The target is a DUF305 domain-containing protein from Deinococcus: MRRVALVLLLTGGAFAAGNTFQGLMDSAMMRMHAGMHAATPSGNPDRDFLTMMIPHHQGAVDAAKAELLYGKDPQVRRLAQEILTEQALEIDYMHRLLESRTAALQGQNQP

Starting antibody Fv, with heavy (HC) and light (LC) chains each numbered sequentially: VH: QVQLVQSGAEVKKPGSSVKVSCKASGGTASINFDHWVRQAPGQGLEWIGRIIPIFDVTNYNQKFKGRATITADKSTSTAYMELSSLRSEDTAVYYCARLAFYDGRLKEYWGQGTLVTVSS VL: QIQLTQSPSSLSASVGDRVTITCSASSSVKLRYWYQQKPGKAPKAWIYYTSILDSGVPSRFSGSGSGTDYTLTISSLQPEDFATYYCQQHTVTSVTFGGGTKVEIK

Backbone model:
Amino acid sequence: MRRVALVLLLTGGAFAAGNTFQGLMDSAMMRMHAGMHAATPSGNPDRDFLTMMIPHHQGAVDAAKAELLYGKDPQVRRLAQEILTEQALEIDYMHRLLESRTAALQGQNQP
Amino acid sequence: QVQLVQSGAEVKKPGSSVKVSCKASGGTASINFDHWVRQAPGQGLEWIGRIIPIFDVTNYNQKFKGRATITADKSTSTAYMELSSLRSEDTAVYYCARLAFYDGRLKEYWGQGTLVTVSS
Amino acid sequence: QIQLTQSPSSLSASVGDRVTITCSASSSVKLRYWYQQKPGKAPKAWIYYTSILDSGVPSRFSGSGSGTDYTLTISSLQPEDFATYYCQQHTVTSVTFGGGTKVEIK
């Protein structure tokens, strides 16, 4: 009974966290943190900036989604719309920079 | 892949309204930015406005504020643009365009265009 | 409200010519896209973020610029390059297109 109750509490807590403002903000921070830690330094500053900033921006987009789903203040919601839109574009831009310059960026760190 | 299919051509009288639809098929993007752009015969491209359907957030070109209304029905994956108080200079091809964000990339899709003719 | 002025409004050039199209903004802008449009077709994104070619765009195309002044260049014009080219900027809340430049092959 105690072990069943513990499992239900843990399971219930995990499901509920994803559907609340705080749960979405926590998920945004966790995804950002995991992505930034997975960005392995290549020794090329331009490449390393892009690979770090992509997950950083995704965290901001995720947080802005949480505000637009649950926030009520028109000015804070407007700021969230600005963050969401601008940083989604910047994520796309950073990926395209990595792709269009693959030879130049990798050439600085040939194995 | 996403396809955007627009409603058929329309002929309208001055002073009336038109509502153009844009149905999306496919796609699992986390955020969609649904734009409307028009092009009068022999003229350039002109942005009307945009909706972000999941948030019901709209933005309009100042030129069309008060005449244009952009909406979305998420259950049917359809965006709408309504233009009221039509004049002859509103004769144009009306395009919908979607910027779809897949958590890392934007992809851009265009509808086939809808000719709206305003004549007396 | 930002205005984008394209120059020239039209041009006629021979195969192999270098063609330059300009786009001037009434105030400083961040992002600049170029679109290619063929008659009877929807526009196609051609150059992203001032200088990044879309997939499949020939390397004879290039884009550059910053602040208020932007260019699209075709280093050696080909028959398939006849089209109208539009510059475009967007902010969080608005999108503006230039008036277009029609490129015709002599």

All structures and binding outcomes here come from computed models of the complex, not from measurements.

Candidate 1. LC V92, in CDR-L3, rests against target Q81 and E82. What does LC V92→S do?

Result: Predicted binding is improved, and this becomes the parent sequence. Serine contacts target E82 and T85, and a backbone hydrogen bond forms with Q81. In this background, a small polar residue may settle more easily against the polar patch.

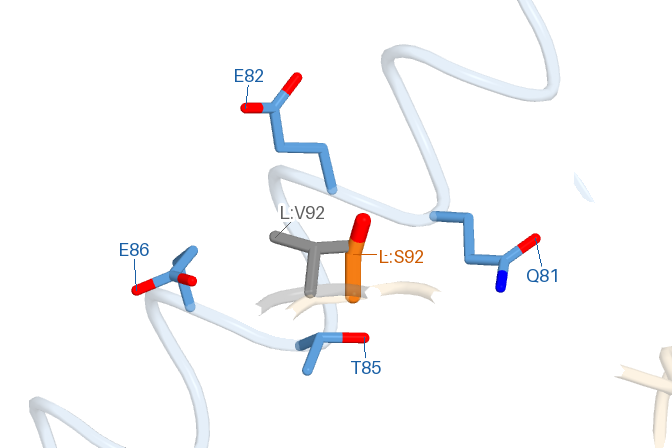
LC V92→S near target Q81, E82, T85 and E86, with the old side chain gray, the new one orange and target residues blue. The close-ups each come from a single predicted structure, whose polar contacts are dashed; the description keeps to bonds found in a majority of the models.

Candidate 2. HC F101, in CDR-H3, lies against target A88. How does HC F101→L fare?

Result: The replacement is predicted to be tolerated, but is not kept. Leucine also reaches target A88, suggesting that this nonpolar contact does not require a ring.

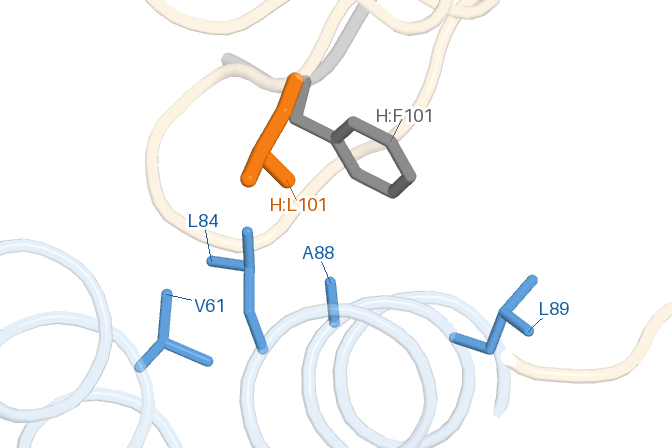
HC F101→L near target V61, L84, A88 and L89.

Candidate 3. HC F33 in CDR-H1 contacts target T85, and HC N59 in CDR-H2 hydrogen-bonds to target Q81. What follows from HC F33→Y with HC N59→Y?

Result: This is a far poorer predicted binder, and the parent sequence stands. The complex cannot be modelled reliably, so contacts offer no explanation. Either larger side chain might crowd the interface.

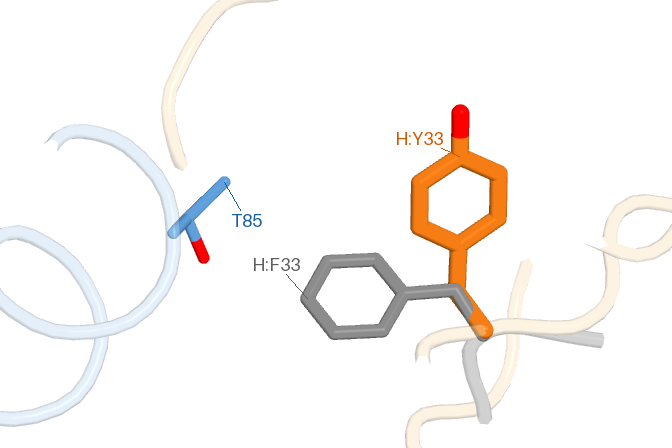
HC F33→Y, overlaid on the parent's pose beside target T85.

Candidate 4. HC S30 in CDR-H1 grazes target K65, while LC L31 in CDR-L1 has no consistent contact. What happens with HC S30→D and LC L31→F?

Result: The pair is predicted to stabilize the complex, and both enter the parent sequence. LC F31 lies across target E86, L89 and E90, while HC D30 finds no stable partner. The added packing may outweigh the loss of the HC N59 hydrogen bond and of a salt bridge between HC D103 and target R31, though neither replacement is tested alone.

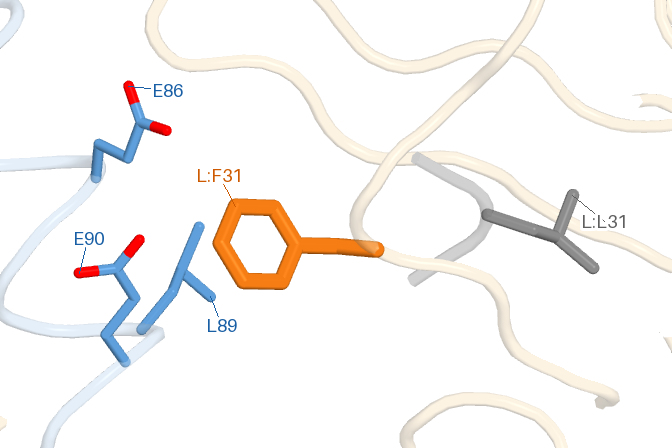
LC L31→F near target E86, L89 and E90.

Candidate 5. LC F31 covers target E86, L89 and E90. LC Y49, in CDR-L2, contacts target D92, Y93 and R96 and hydrogen-bonds to D92 and the L89 backbone. What is the effect of LC F31→D with LC Y49→F?

Result: Predicted binding is greatly reduced, and both are dropped. LC D31 loses contact, perhaps repelled by the target glutamates. LC F49 still meets target Y93 and R96, but without a hydroxyl it makes neither hydrogen bond. Either loss could be responsible.

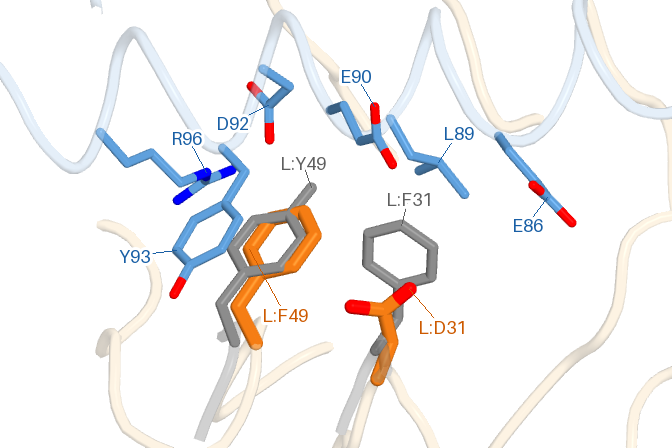
LC Y49→F and LC F31→D near target E86, L89, E90, D92, Y93 and R96.

Candidate 6. LC T93, in CDR-L3, brushes target Q81 and E82. What does LC T93→S change?

Result: Predicted binding is unchanged, and threonine stays. Serine makes no lasting contact, so the missing methyl group probably contributes little.

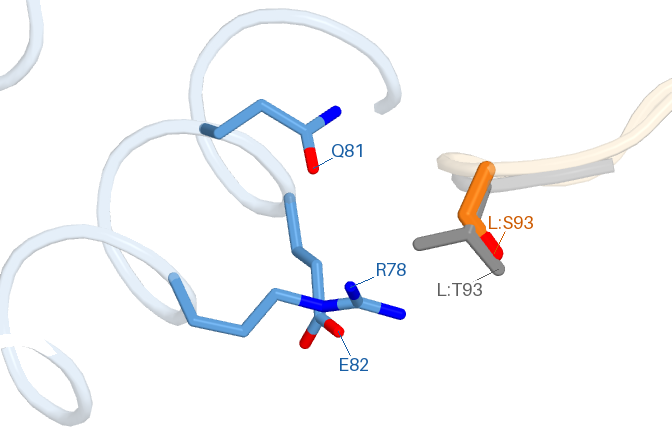
LC T93→S near target R78, Q81 and E82.

Candidate 7. HC G104 in CDR-H3 lightly touches target I91, D92 and H95, and LC K30 in CDR-L1 forms salt bridges with target E86 and E90. How do HC G104→L and LC K30→R fare?

Result: Together they are predicted to impair binding, and neither is kept. Arginine preserves both salt bridges. Leucine reaches target Q58, V61 and I91, while contact with target L89 passes from HC L106 to HC F101. Replacing glycine may strain the loop, although the contacts alone do not explain the decline.

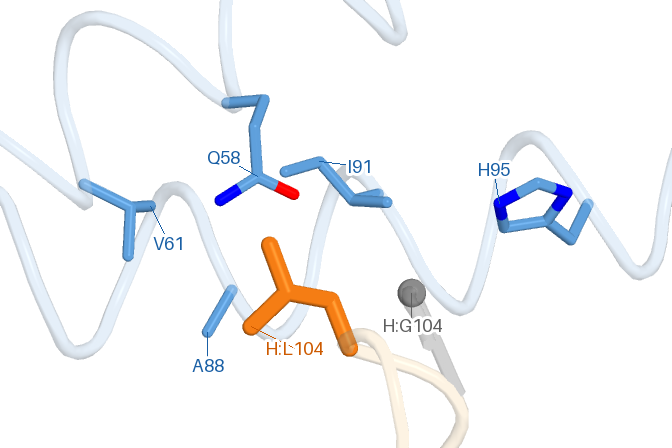
HC G104→L near target Q58, V61, I91 and H95.

Candidate 8. HC I52 in CDR-H2 skims target Q81 and T85. HC L106 in CDR-H3 sits against target L89 and D92, with a backbone hydrogen bond to D92. What comes of HC I52→V with HC L106→Y?

Result: The combination is predicted to be damaging, so the parent sequence remains. Valine loses contact, while tyrosine keeps leucine's partners and adds a backbone hydrogen bond to target R96. Other hydrogen bonds appear, but HC F33 loses target L84 and LC S92 loses its bond to target Q81. These mixed changes give no clear cause.

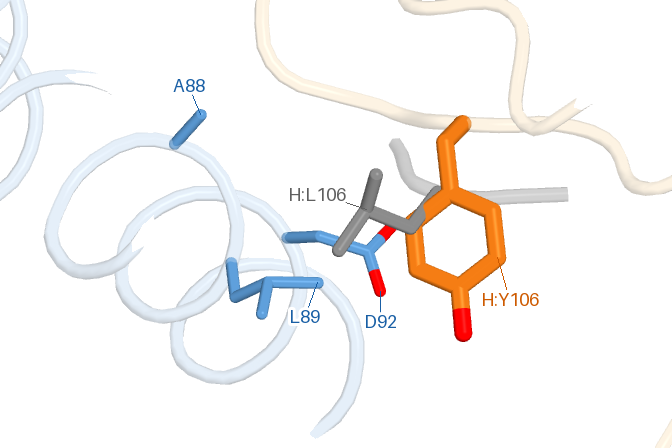
HC L106→Y near target A88, L89 and D92.

Candidate 9. HC F33 now contacts target L84 and T85. What does HC F33→M do?

Result: Methionine is predicted to be tolerated, though phenylalanine is retained. Contact with target T85 persists, that with L84 is lost, and several hydrogen bonds shift elsewhere. A flexible nonpolar side chain apparently serves about as well as the ring.

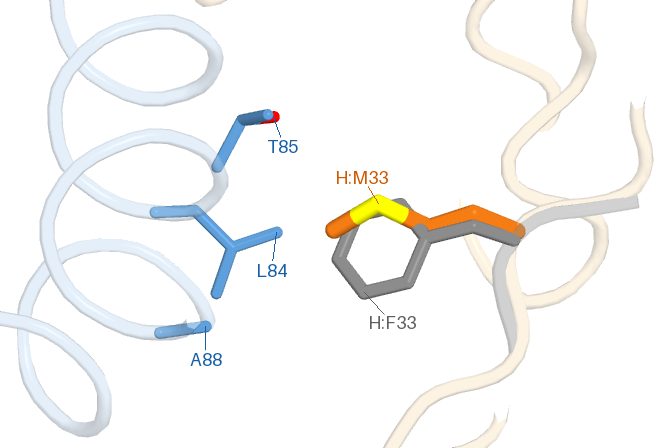
HC F33→M near target L84, T85 and A88.

Candidate 10. HC V57, in CDR-H2, leans on target Q81. How does HC V57→L compare?

Result: It is a comparable predicted binder and is not carried forward. Leucine additionally reaches target L68 and HC N59 regains its hydrogen bond, but LC K30 loses its salt bridge to target E86. These changes may cancel.

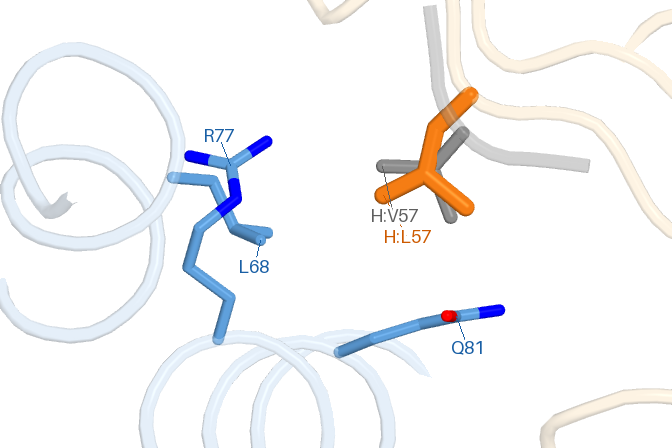
HC V57→L near target L68, R77 and Q81.

Candidate 11. HC I31 in CDR-H1 contacts target L84, and HC I54 in CDR-H2 just reaches target L69. What happens with HC I31→L and HC I54→E?

Result: The pair is predicted to be advantageous and joins the parent sequence. Leucine keeps the target L84 contact, while glutamate has no regular partner. HC D30 gains a backbone hydrogen bond to target K65, HC N59 again bonds to target Q81, and HC F101 reaches target L89. HC F33 and HC L106 each give up a contact. The benefit may come from resettled loops and cannot be assigned to either replacement.

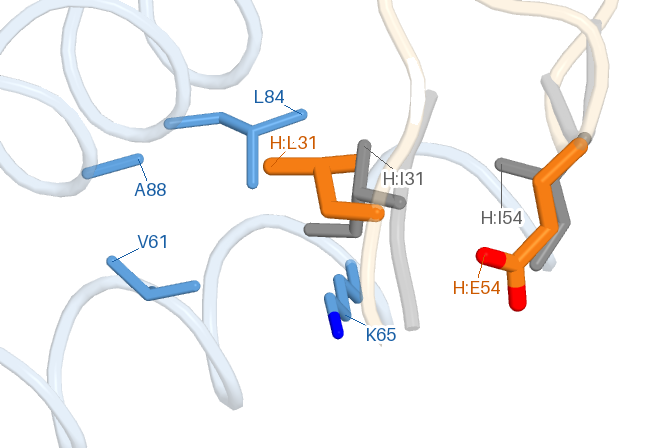
HC I31→L and HC I54→E, with target V61, K65, L84 and A88.

Candidate 12. LC K30 now only grazes target E86, as LC T93 does target Q81. What follows from LC K30→R with LC T93→S?

Result: Predicted binding is unchanged, as is the parent sequence. Arginine forms salt bridges with target E86 and E90, serine has no firm contact, and the HC N59 hydrogen bond disappears. Such salt bridges may add little because water competes for the charges.

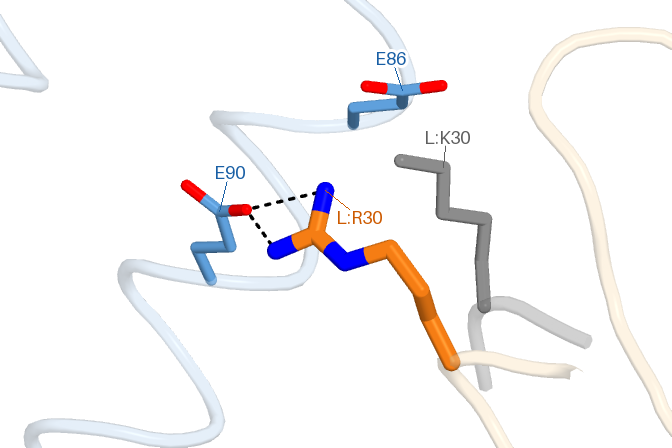
LC K30→R near target E86 and E90.

Candidate 13. HC F55 in CDR-H2 nestles among target K65, L68, L69 and L84, while LC S92 meets target E82, T85 and E86. What do HC F55→Y and LC S92→V do?

Result: They are predicted to be tolerated, but are not adopted. Tyrosine keeps the same partners, valine loses target T85, and LC D54 gains a salt bridge to target R96. Serine's earlier advantage may depend on context, or be offset here by the other changes.

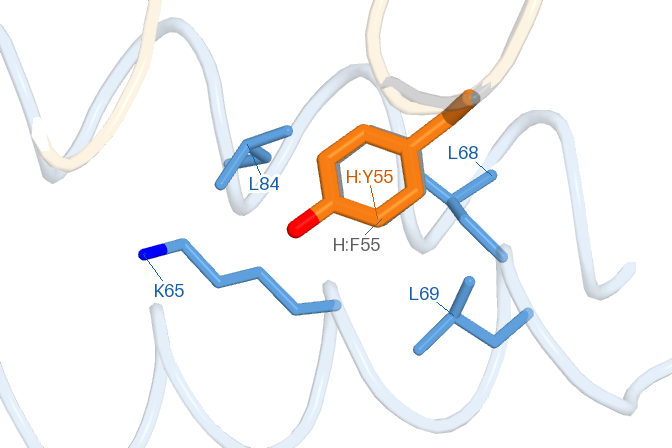
HC F55→Y near target K65, L68, L69 and L84.

Candidate 14. In CDR-L1, LC K30 and LC Y33 make glancing contact with target E86 and L89, respectively. How do LC K30→R and LC Y33→L fare?

Result: The pair is predicted to be neutral and is set aside. Arginine pairs with target E90 and LC D54 with target R96, while leucine loses touch and some other LC packing recedes. Arginine is again tolerated, which points toward HC G104→L as the likelier problem in candidate 7.

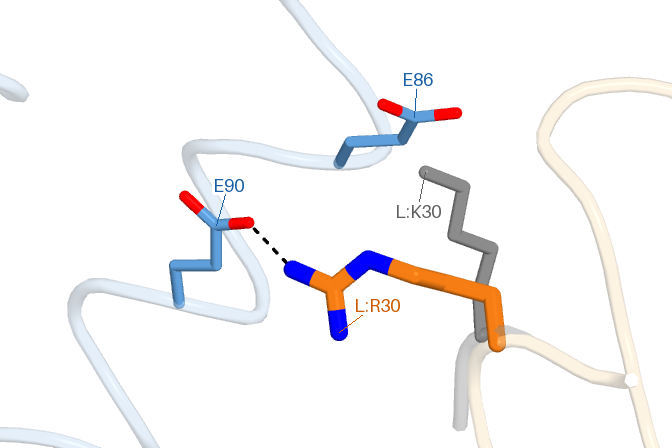
LC K30→R beside target E86 and E90.

Candidate 15. HC E108 in CDR-H3 has no persistent target contact, and LC T93 brushes target Q81. What is the effect of HC E108→D with LC T93→S?

Result: Predicted binding is unchanged, and neither is kept. Neither new residue engages the target, and HC R50 replaces HC N59 in bonding to target Q81. Both replacements are probably too mild and peripheral to matter.

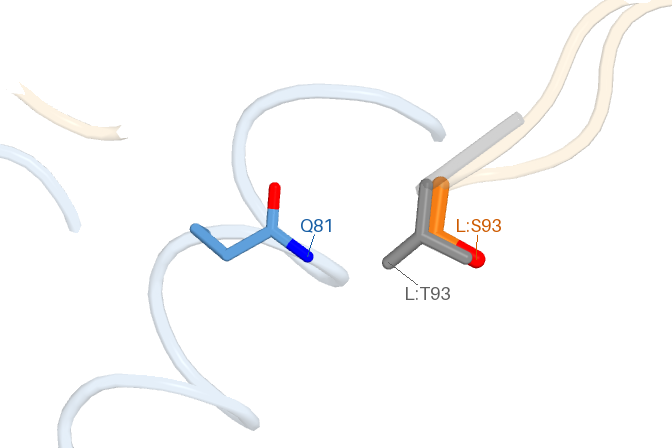
LC T93→S near target Q81.

Candidate 11 is the best overall and a far better predicted binder than the start. It carries HC S30→D, HC I31→L, HC I54→E, LC L31→F and LC V92→S: VH: QVQLVQSGAEVKKPGSSVKVSCKASGGTADLNFDHWVRQAPGQGLEWIGRIIPEFDVTNYNQKFKGRATITADKSTSTAYMELSSLRSEDTAVYYCARLAFYDGRLKEYWGQGTLVTVSS VL: QIQLTQSPSSLSASVGDRVTITCSASSSVKFRYWYQQKPGKAPKAWIYYTSILDSGVPSRFSGSGSGTDYTLTISSLQPEDFATYYCQQHTSTSVTFGGGTKVEIK

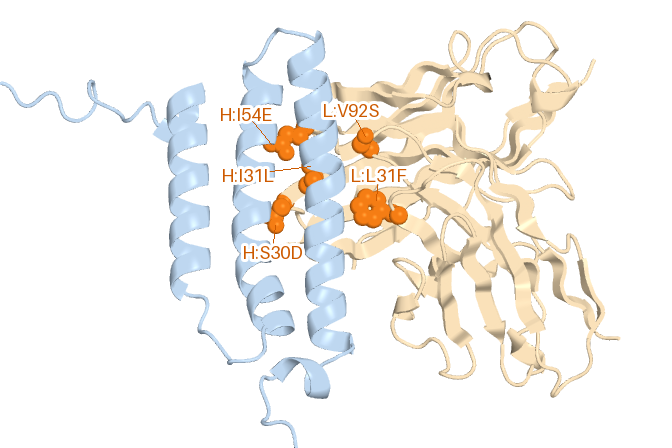
The final complex, with the target pale blue, the binder pale orange and side chains that differ from the start as orange spheres.

The predictions favor a binder that covers the nonpolar patches on this target's helices and hydrogen-bonds to the polar residues between them. On the LC, that means phenylalanine at 31 over target L89 and its neighboring glutamates, tyrosine at 49 with its hydroxyl bonded to target D92, and, less strictly, serine at 92. On the HC, it means an aromatic ring at 55 against target L68, L69 and L84, and nonpolar side chains at 31, 33 and 101, with some latitude in shape. HC G104 and HC L106 supply backbone hydrogen bonds to target D92, and HC R105, never varied, pairs with target E99.

The combinations to avoid, each tested only as a pair, are tyrosines at HC 33 and 59, aspartate at LC 31 with loss of the LC Y49 hydroxyl, and, less severely, HC G104→L with LC K30→R or HC L106→Y with HC I52→V. Extra contacts or salt bridges do not by themselves ensure better predicted binding.